User: What chemical problem does this site on a bacterial DUF433 domain-containing protein pose for an antibody Fv?

Target: MAGREGLLRRITVNPAVFQGKPTICGLRIKVENVLALLEQGATVQEILEEYPDLEPDDIRACVAYARCLVANEELSEVRLEATR

Starting heavy and light chains: VH: EVQLVESGGGLVQPGGSLRLSCAASGFTFGNFLMNWVRQAPGKGLEWVGEINIKLRRGTTHYAESVKGRFTISRDDSKNSLYLQMNSLKTEDTAVYYCARDSVGSPDASETELGMYPWGQGTTVTVSS VL: DIVMTQTPLSLSVTPGQPASISCKSSQSLVDSDGDNYLNWVLQKPGQSPQRLIYELSNRDSGVPDRFSGSGSGTDFTLKISRVEAEDVGVYYCMQDVRRTTFGQGTKLEIK

Co-folded model of the target and the binder:
Amino acid sequence: MAGREGLLRRITVNPAVFQGKPTICGLRIKVENVLALLEQGATVQEILEEYPDLEPDDIRACVAYARCLVANEELSEVRLEATR
Amino acid sequence: EVQLVESGGGLVQPGGSLRLSCAASGFTFGNFLMNWVRQAPGKGLEWVGEINIKLRRGTTHYAESVKGRFTISRDDSKNSLYLQMNSLKTEDTAVYYCARDSVGSPDASETELGMYPWGQGTTVTVSS
Amino acid sequence: DIVMTQTPLSLSVTPGQPASISCKSSQSLVDSDGDNYLNWVLQKPGQSPQRLIYELSNRDSGVPDRFSGSGSGTDFTLKISRVEAEDVGVYYCMQDVRRTTFGQGTKLEIK
């Protein structure tokens, strides 16, 4: 299983897109959509069935992202695309 | 400027093969999911398939009408997208467009969802 | 696959009059946050397709404010408040929730 730094690379945050809402890199899925399913009690299997393009580590990445925010930690491994 | 240019179209007989290229410039090509879309003469747009970024291991998906016959590939070092078409049929006759997908992209200069830009298209004619 | 169905398939409109194009999806295009993944694409005569409206109602850069998009999770409408000659072409709705699909297209002509 990937470590937390490898997991956070799966998350994209762009301040100019969706007002900074994080998404799963390369997919049309917001982190908050996955977290909402977890909050509602969905299992990993149920989430993967709802979003077939997800991988188990994407779900873990969403949780890792949320934990970093709650802990007020640096998100150095999240893909941030600065202005060009 | 952001630009996509398709090439490689031509006349081919049924059962033949053809390889299309799409040259990208003006953006970080490796950060984007890329699409092929086609349009038969006098008909509407038909999605052909997609190829994802390296983080997604270049995963491809195809329309059922082309699955098993068409292969999408990319070379990020050359800013190029490819469509290998095998076992061509007359119903594959179309103008083929490449299009960048910006949904899920980390590139801040592309702040909207949906396909943008589209190339100019390259014509494939499959006939005896 | 998410099926997108457009009506009408053809419109003939007097300049200065309104036009309305309907699009229906076989599945909801809205997520739990209310974000909508419905887009409109215009293909003018002799040109490649170009983005018109994204995320239901946002106009692309340079698109006049006479174009507006609206809708629900499965029923969508593109309106042109006052049709001009430059608006001729084929309008497609498309979804980008999963595996991009297009409506059949609506050809707009000036009569």

Advisor: The site, mostly loops, mixes acidic and basic side chains with exposed backbone and nonpolar patches, all needing suitable partners. At the start, heavy Arg56 and Arg57 pair with target Asp58 and Glu55, heavy Asp101 pairs with target Arg28, and light-chain aspartates surround target Lys30. Numbering is sequential along each chain. All structures and outcomes here are computed, not measured.

User: With the start as the baseline, what does light p.Val97Leu do?

Advisor: It is predicted to be tolerated, and the baseline stays. Neither valine nor leucine at this CDR-L3 position keeps a lasting contact with the target, so the extra carbon apparently has nothing to engage.

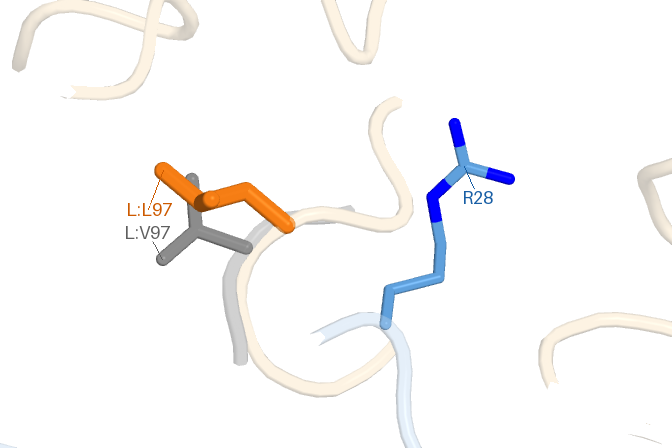
Light p.Val97Leu near target Arg28, with the old side chain gray, the new one orange and the target blue. In every panel, a dashed line is a polar contact in that particular model; some don't hold up in repeat predictions, and the text doesn't count them.

User: And heavy p.Asp107Phe, in CDR-H3?

Advisor: The calculation disfavors it, so it is dropped. The aspartate has no regular target partner, and with phenylalanine the complex cannot be placed reliably, leaving the cause unclear.

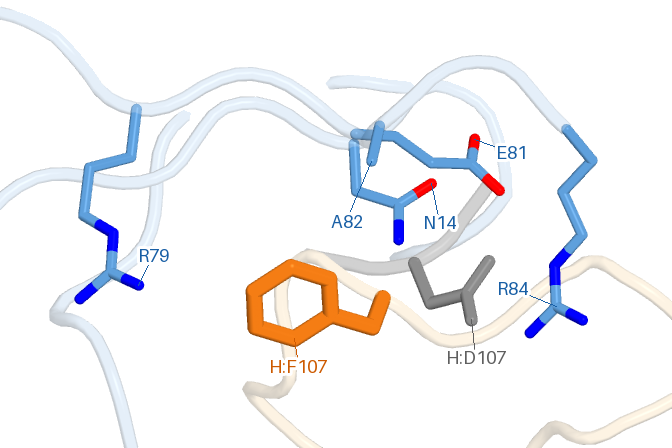
Heavy p.Asp107Phe with target Asn14, Arg79, Glu81, Ala82 and Arg84.

User: How does light p.Asp33Ser fare?

Advisor: The modelled interface improves, and this becomes the baseline. The CDR-L1 aspartate forms a salt bridge with target Lys30 but also lies against the negative target Glu32. Serine still touches that glutamate and hydrogen-bonds to target Lys30, Glu32 and Asn33. Relief from repulsion probably outweighs the lost salt bridge.

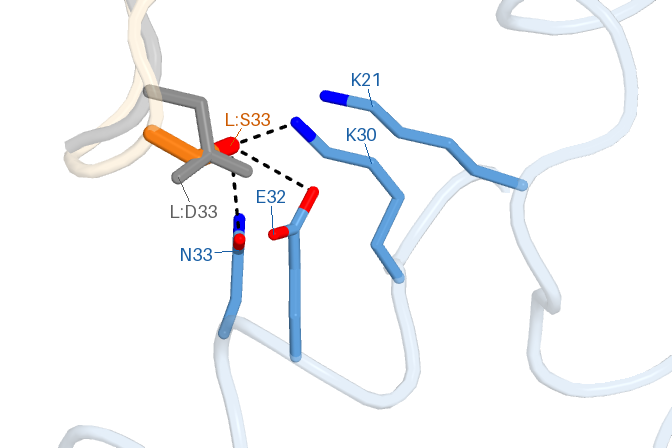
Light p.Asp33Ser with target Lys21, Lys30, Glu32 and Asn33.

User: What about heavy p.Asn31Asp / light p.Tyr37Leu?

Advisor: The pair is predicted to weaken binding and is not kept. Heavy position 31, in CDR-H1, loses a faint contact with target Arg79. In CDR-L1, light Tyr37 rests against target Phe18 and Arg28 and hydrogen-bonds to the latter's backbone; leucine, shorter and without a hydroxyl, reaches only the phenylalanine. Light Asp96 also loses its backbone hydrogen bond to target Arg28. Losing the tyrosine seems the likelier cause, but the edits are not separated.

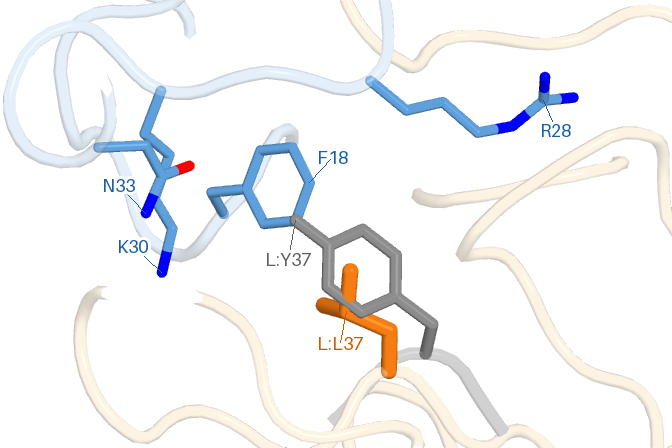
Light p.Tyr37Leu with target Phe18, Arg28, Lys30 and Asn33.

User: What follows from heavy p.Asn52Gly / p.Ala108Val?

Advisor: The modelled interface deteriorates sharply, so the baseline stands. In CDR-H2, heavy Asn52 sits against target Gly26 and hydrogen-bonds to its backbone, while glycine does neither. In CDR-H3, alanine's packing against target Ala82 gives way to valine's glancing contacts with target Asn14, Glu81 and Thr83. Other contacts rearrange too, and this trial alone cannot apportion the loss.

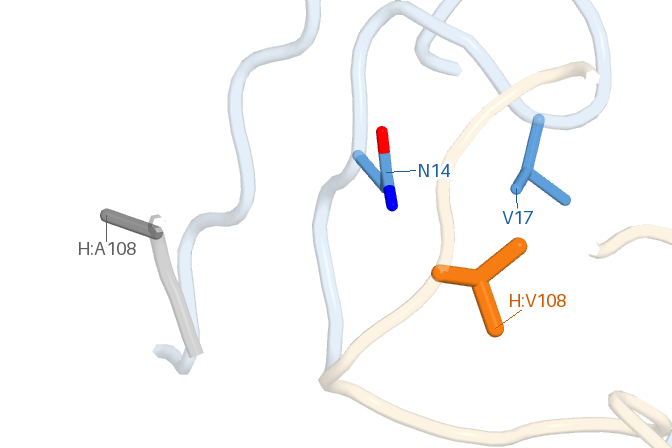
Heavy p.Ala108Val with target Asn14 and Val17, the old binder laid onto the new pose.

User: And heavy p.Ser102Ile / p.Asp107Phe?

Advisor: Together they are predicted to be advantageous, and both enter the baseline. Heavy Ser102 offers a backbone hydrogen bond to target Asn14, whereas isoleucine brings a nonpolar side chain against target Ala16 and Val17. Heavy Phe107 lies against target Arg9, where aspartate had no partner. Added CDR-H3 packing plausibly helps, although the phenylalanine alone is disfavored in the starting design, so any benefit from it seems to depend on context.

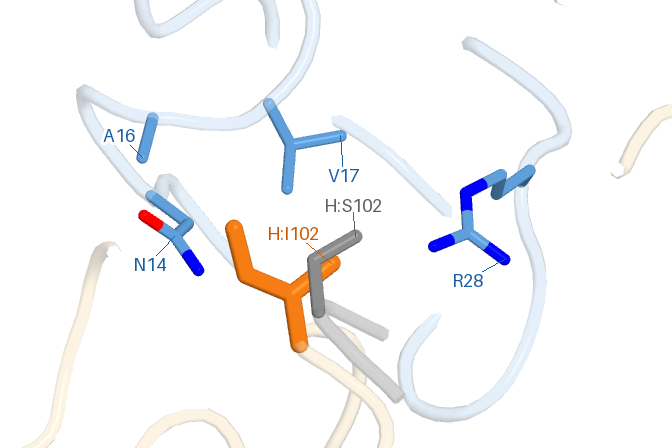
Heavy p.Ser102Ile with target Asn14, Ala16, Val17 and Arg28.

User: What does heavy p.Met115Glu do?

Advisor: It is predicted to strengthen binding and is carried forward. Neither residue at this CDR-H3 position consistently touches the target, so contacts do not explain the gain. An effect on loop shape or overall charge is possible.

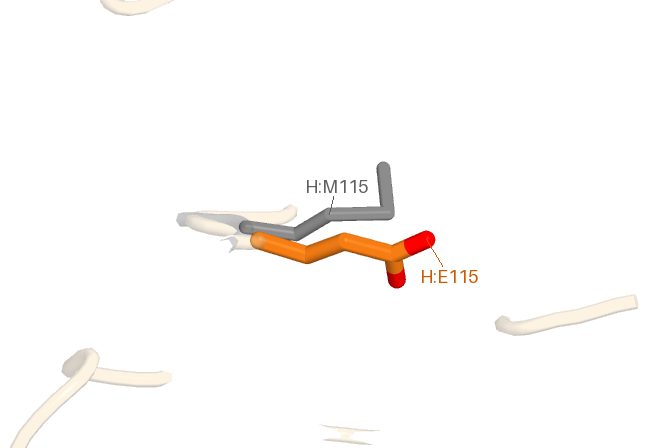
Heavy p.Met115Glu, with no target residue close enough to draw.

User: What happens with light p.Ser33Lys?

Advisor: This edit is strongly disfavored by the calculation, and serine stays. Lysine still touches target Glu32 but forms no salt bridge with it, and the hydrogen bonds to target Lys30, Glu32 and Asn33 disappear. A long, positive side chain may fit poorly so near target Lys21 and Lys30.

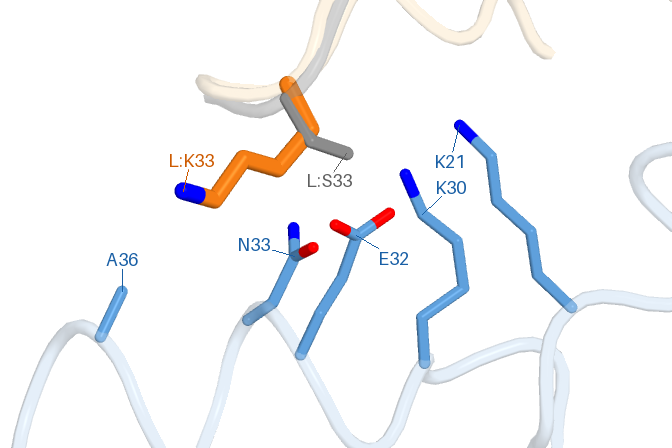
Light p.Ser33Lys with target Lys21, Lys30, Glu32, Asn33 and Ala36.

User: How about heavy p.Arg56Met / light p.Asp35Trp?

Advisor: The combination is predicted to be severely damaging and is discarded. In the baseline, heavy Arg56 of CDR-H2 forms a salt bridge with target Asp58, and light Asp35 of CDR-L1 does so with target Lys21 and Lys30. Neither uncharged replacement can pair that way, which may explain the result. The variant has no dependable modelled arrangement, however, and neither edit can be singled out.

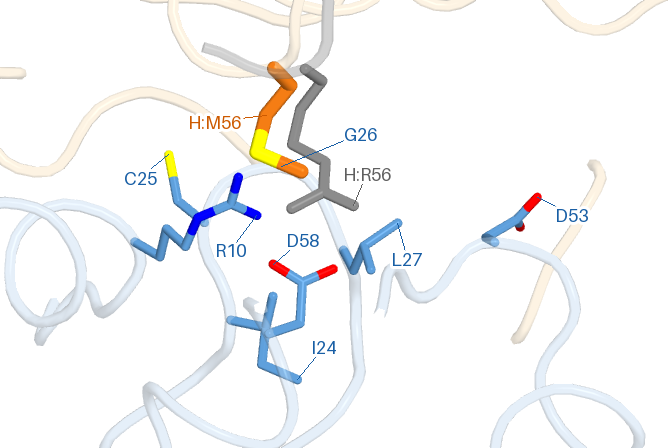
Heavy p.Arg56Met with target residues including Arg10, Cys25, Leu27, Asp53 and Asp58.

User: And heavy p.Asn52Gly by itself?

Advisor: Binding is predicted to weaken greatly, so asparagine is retained. Glycine again gives up the packing and hydrogen bond at target Gly26, and heavy Arg56 loses contact with target Cys25. New packing by heavy Val103 and Pro106 does not compensate. The asparagine probably anchors CDR-H2 to the target backbone, and glycine may also loosen the loop.

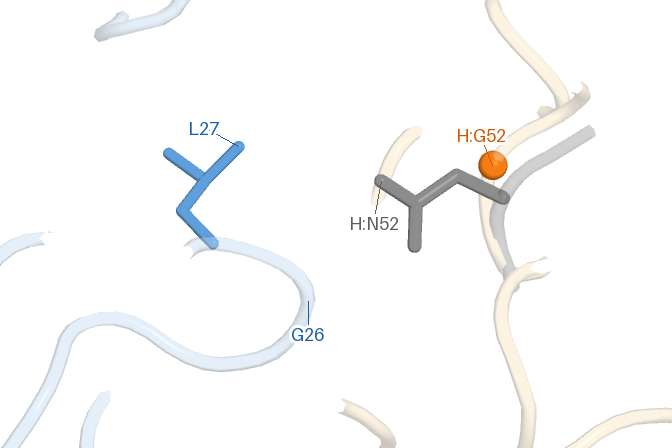
Heavy p.Asn52Gly with target Gly26 and Leu27.

User: What comes of heavy p.Ser105His?

Advisor: The calculation is essentially indifferent, leaving the baseline as it is. Serine in CDR-H3 only grazes target Thr12. Histidine hydrogen-bonds to that threonine and to the backbone of target Arg9, and also touches target Cys25. Meanwhile heavy Ile102 loses its backbone hydrogen bond to target Asn14, and heavy Pro106 and Phe107 lose packing, so gains and losses appear to cancel.

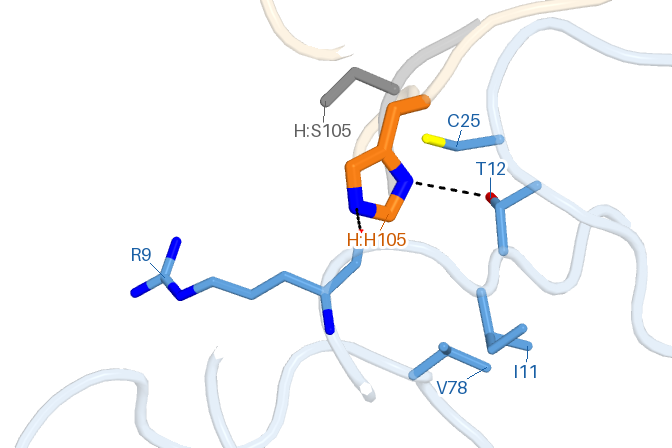
Heavy p.Ser105His with target Arg9, Ile11, Thr12, Cys25 and Val78.

User: And heavy p.Ile102Thr?

Advisor: It is predicted to be tolerated, without displacing the baseline. Threonine keeps the backbone hydrogen bond to target Asn14 and trades packing against target Ala16 and Val17 for a hydrogen bond to target Arg28. A polar contact can apparently stand in for nonpolar ones here.

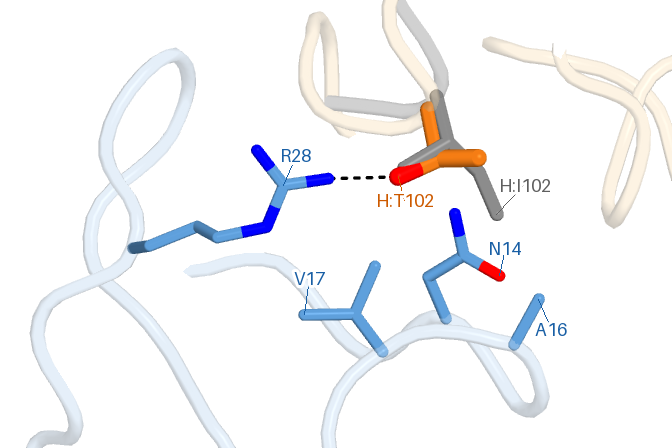
Heavy p.Ile102Thr with target Asn14, Ala16, Val17 and Arg28.

User: How does heavy p.Leu55Phe / p.Phe107Asp compare?

Advisor: The modelled interface deteriorates, and neither edit is kept. At heavy position 55 in CDR-H2, leucine rests on target Cys25, while the larger ring meets target Arg9 and Arg10 instead. Restoring heavy Asp107 removes that position's contact with target Arg9, and heavy Ile102 and Pro106 also lose contacts. Either edit, or both, could be responsible.

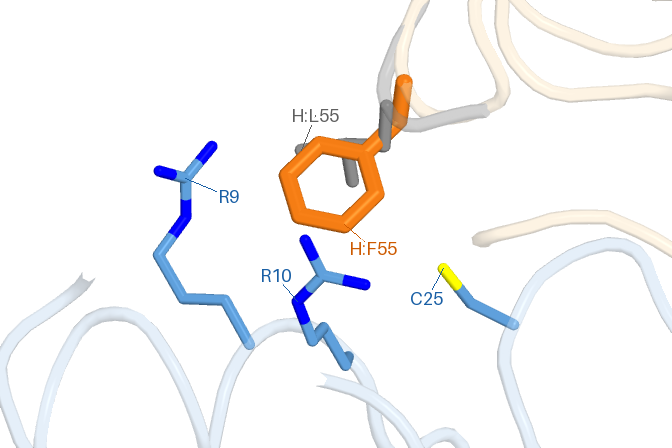
Heavy p.Leu55Phe with target Arg9, Arg10 and Cys25.

User: What about heavy p.Arg56Trp?

Advisor: It is predicted to be highly damaging, so the baseline holds. Despite lying near the positive target Arg10, arginine pairs with target Asp58, hydrogen-bonds to the backbone of target Asp53, and lies along target Cys25 and Leu27. Tryptophan yields no trustworthy placement of the complex; presumably a rigid, neutral ring cannot supply the same reach and charge.

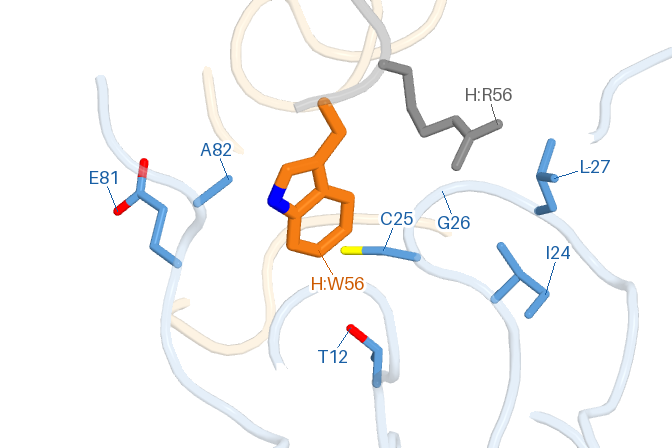
Heavy p.Arg56Trp with target residues including Ile24, Cys25, Gly26 and Leu27.

User: And light p.Ser33Gly?

Advisor: Predicted binding is about the same, and serine remains. Glycine only brushes target Lys21, Lys30, Glu32 and Asn33, and heavy Ile102 loses contact with target Ala16. Serine's hydrogen bonds thus seem dispensable. Since aspartate and lysine both fare worse than serine, being small and uncharged is probably what counts.

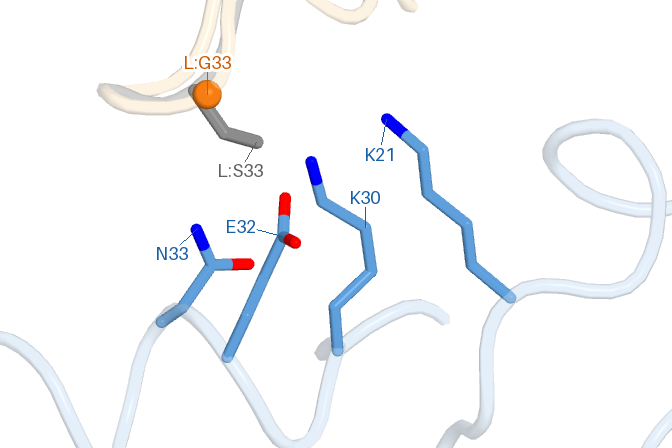
Light p.Ser33Gly with target Lys21, Lys30, Glu32 and Asn33.

User: Which design comes out best overall?

Advisor: The one carrying heavy p.Ser102Ile / p.Asp107Phe / p.Met115Glu and light p.Asp33Ser, which the calculation favors over the start by a large margin, with a confidently modelled interface.

Its sequence: VH: EVQLVESGGGLVQPGGSLRLSCAASGFTFGNFLMNWVRQAPGKGLEWVGEINIKLRRGTTHYAESVKGRFTISRDDSKNSLYLQMNSLKTEDTAVYYCARDIVGSPFASETELGEYPWGQGTTVTVSS VL: DIVMTQTPLSLSVTPGQPASISCKSSQSLVDSSGDNYLNWVLQKPGQSPQRLIYELSNRDSGVPDRFSGSGSGTDFTLKISRVEAEDVGVYYCMQDVRRTTFGQGTKLEIK

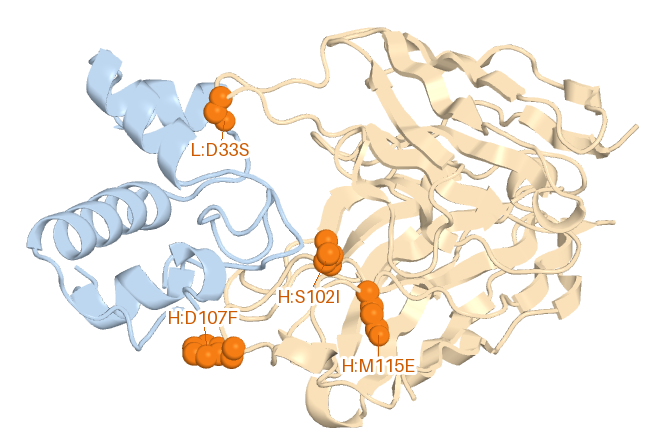
The whole final complex, with the target pale blue, the binder pale orange and side chains that differ from the start as orange spheres.

User: So what does this target want from a binder?

Advisor: The predictions most clearly favor asparagine at heavy 52, reaching the backbone of target Gly26, and arginine at heavy 56, combining packing with a salt bridge to target Asp58. At light 33, beside the opposite charges of target Lys30 and Glu32, they favor a small neutral residue.

Paired edits suggest, less firmly, keeping light Tyr37 against target Phe18 and Arg28, light Asp35 by the target lysines, and heavy Leu55 on target Cys25. Untested salt bridges complete the modelled interface: heavy Asp101 and light Asp96 with target Arg28, light Asp31 with target Lys30, heavy Arg57 with target Glu55, and light Arg98 and Arg99 with target Asp53.

In CDR-H3, isoleucine and threonine serve about equally at heavy 102, phenylalanine at heavy 107 is favored only in combination, and glutamate at heavy 115 is favored without a direct contact. The predictions argue against glycine at heavy 52, tryptophan at heavy 56, and aspartate or especially lysine at light 33, and they give no reward for new contacts at heavy 105 that cost its neighbors theirs.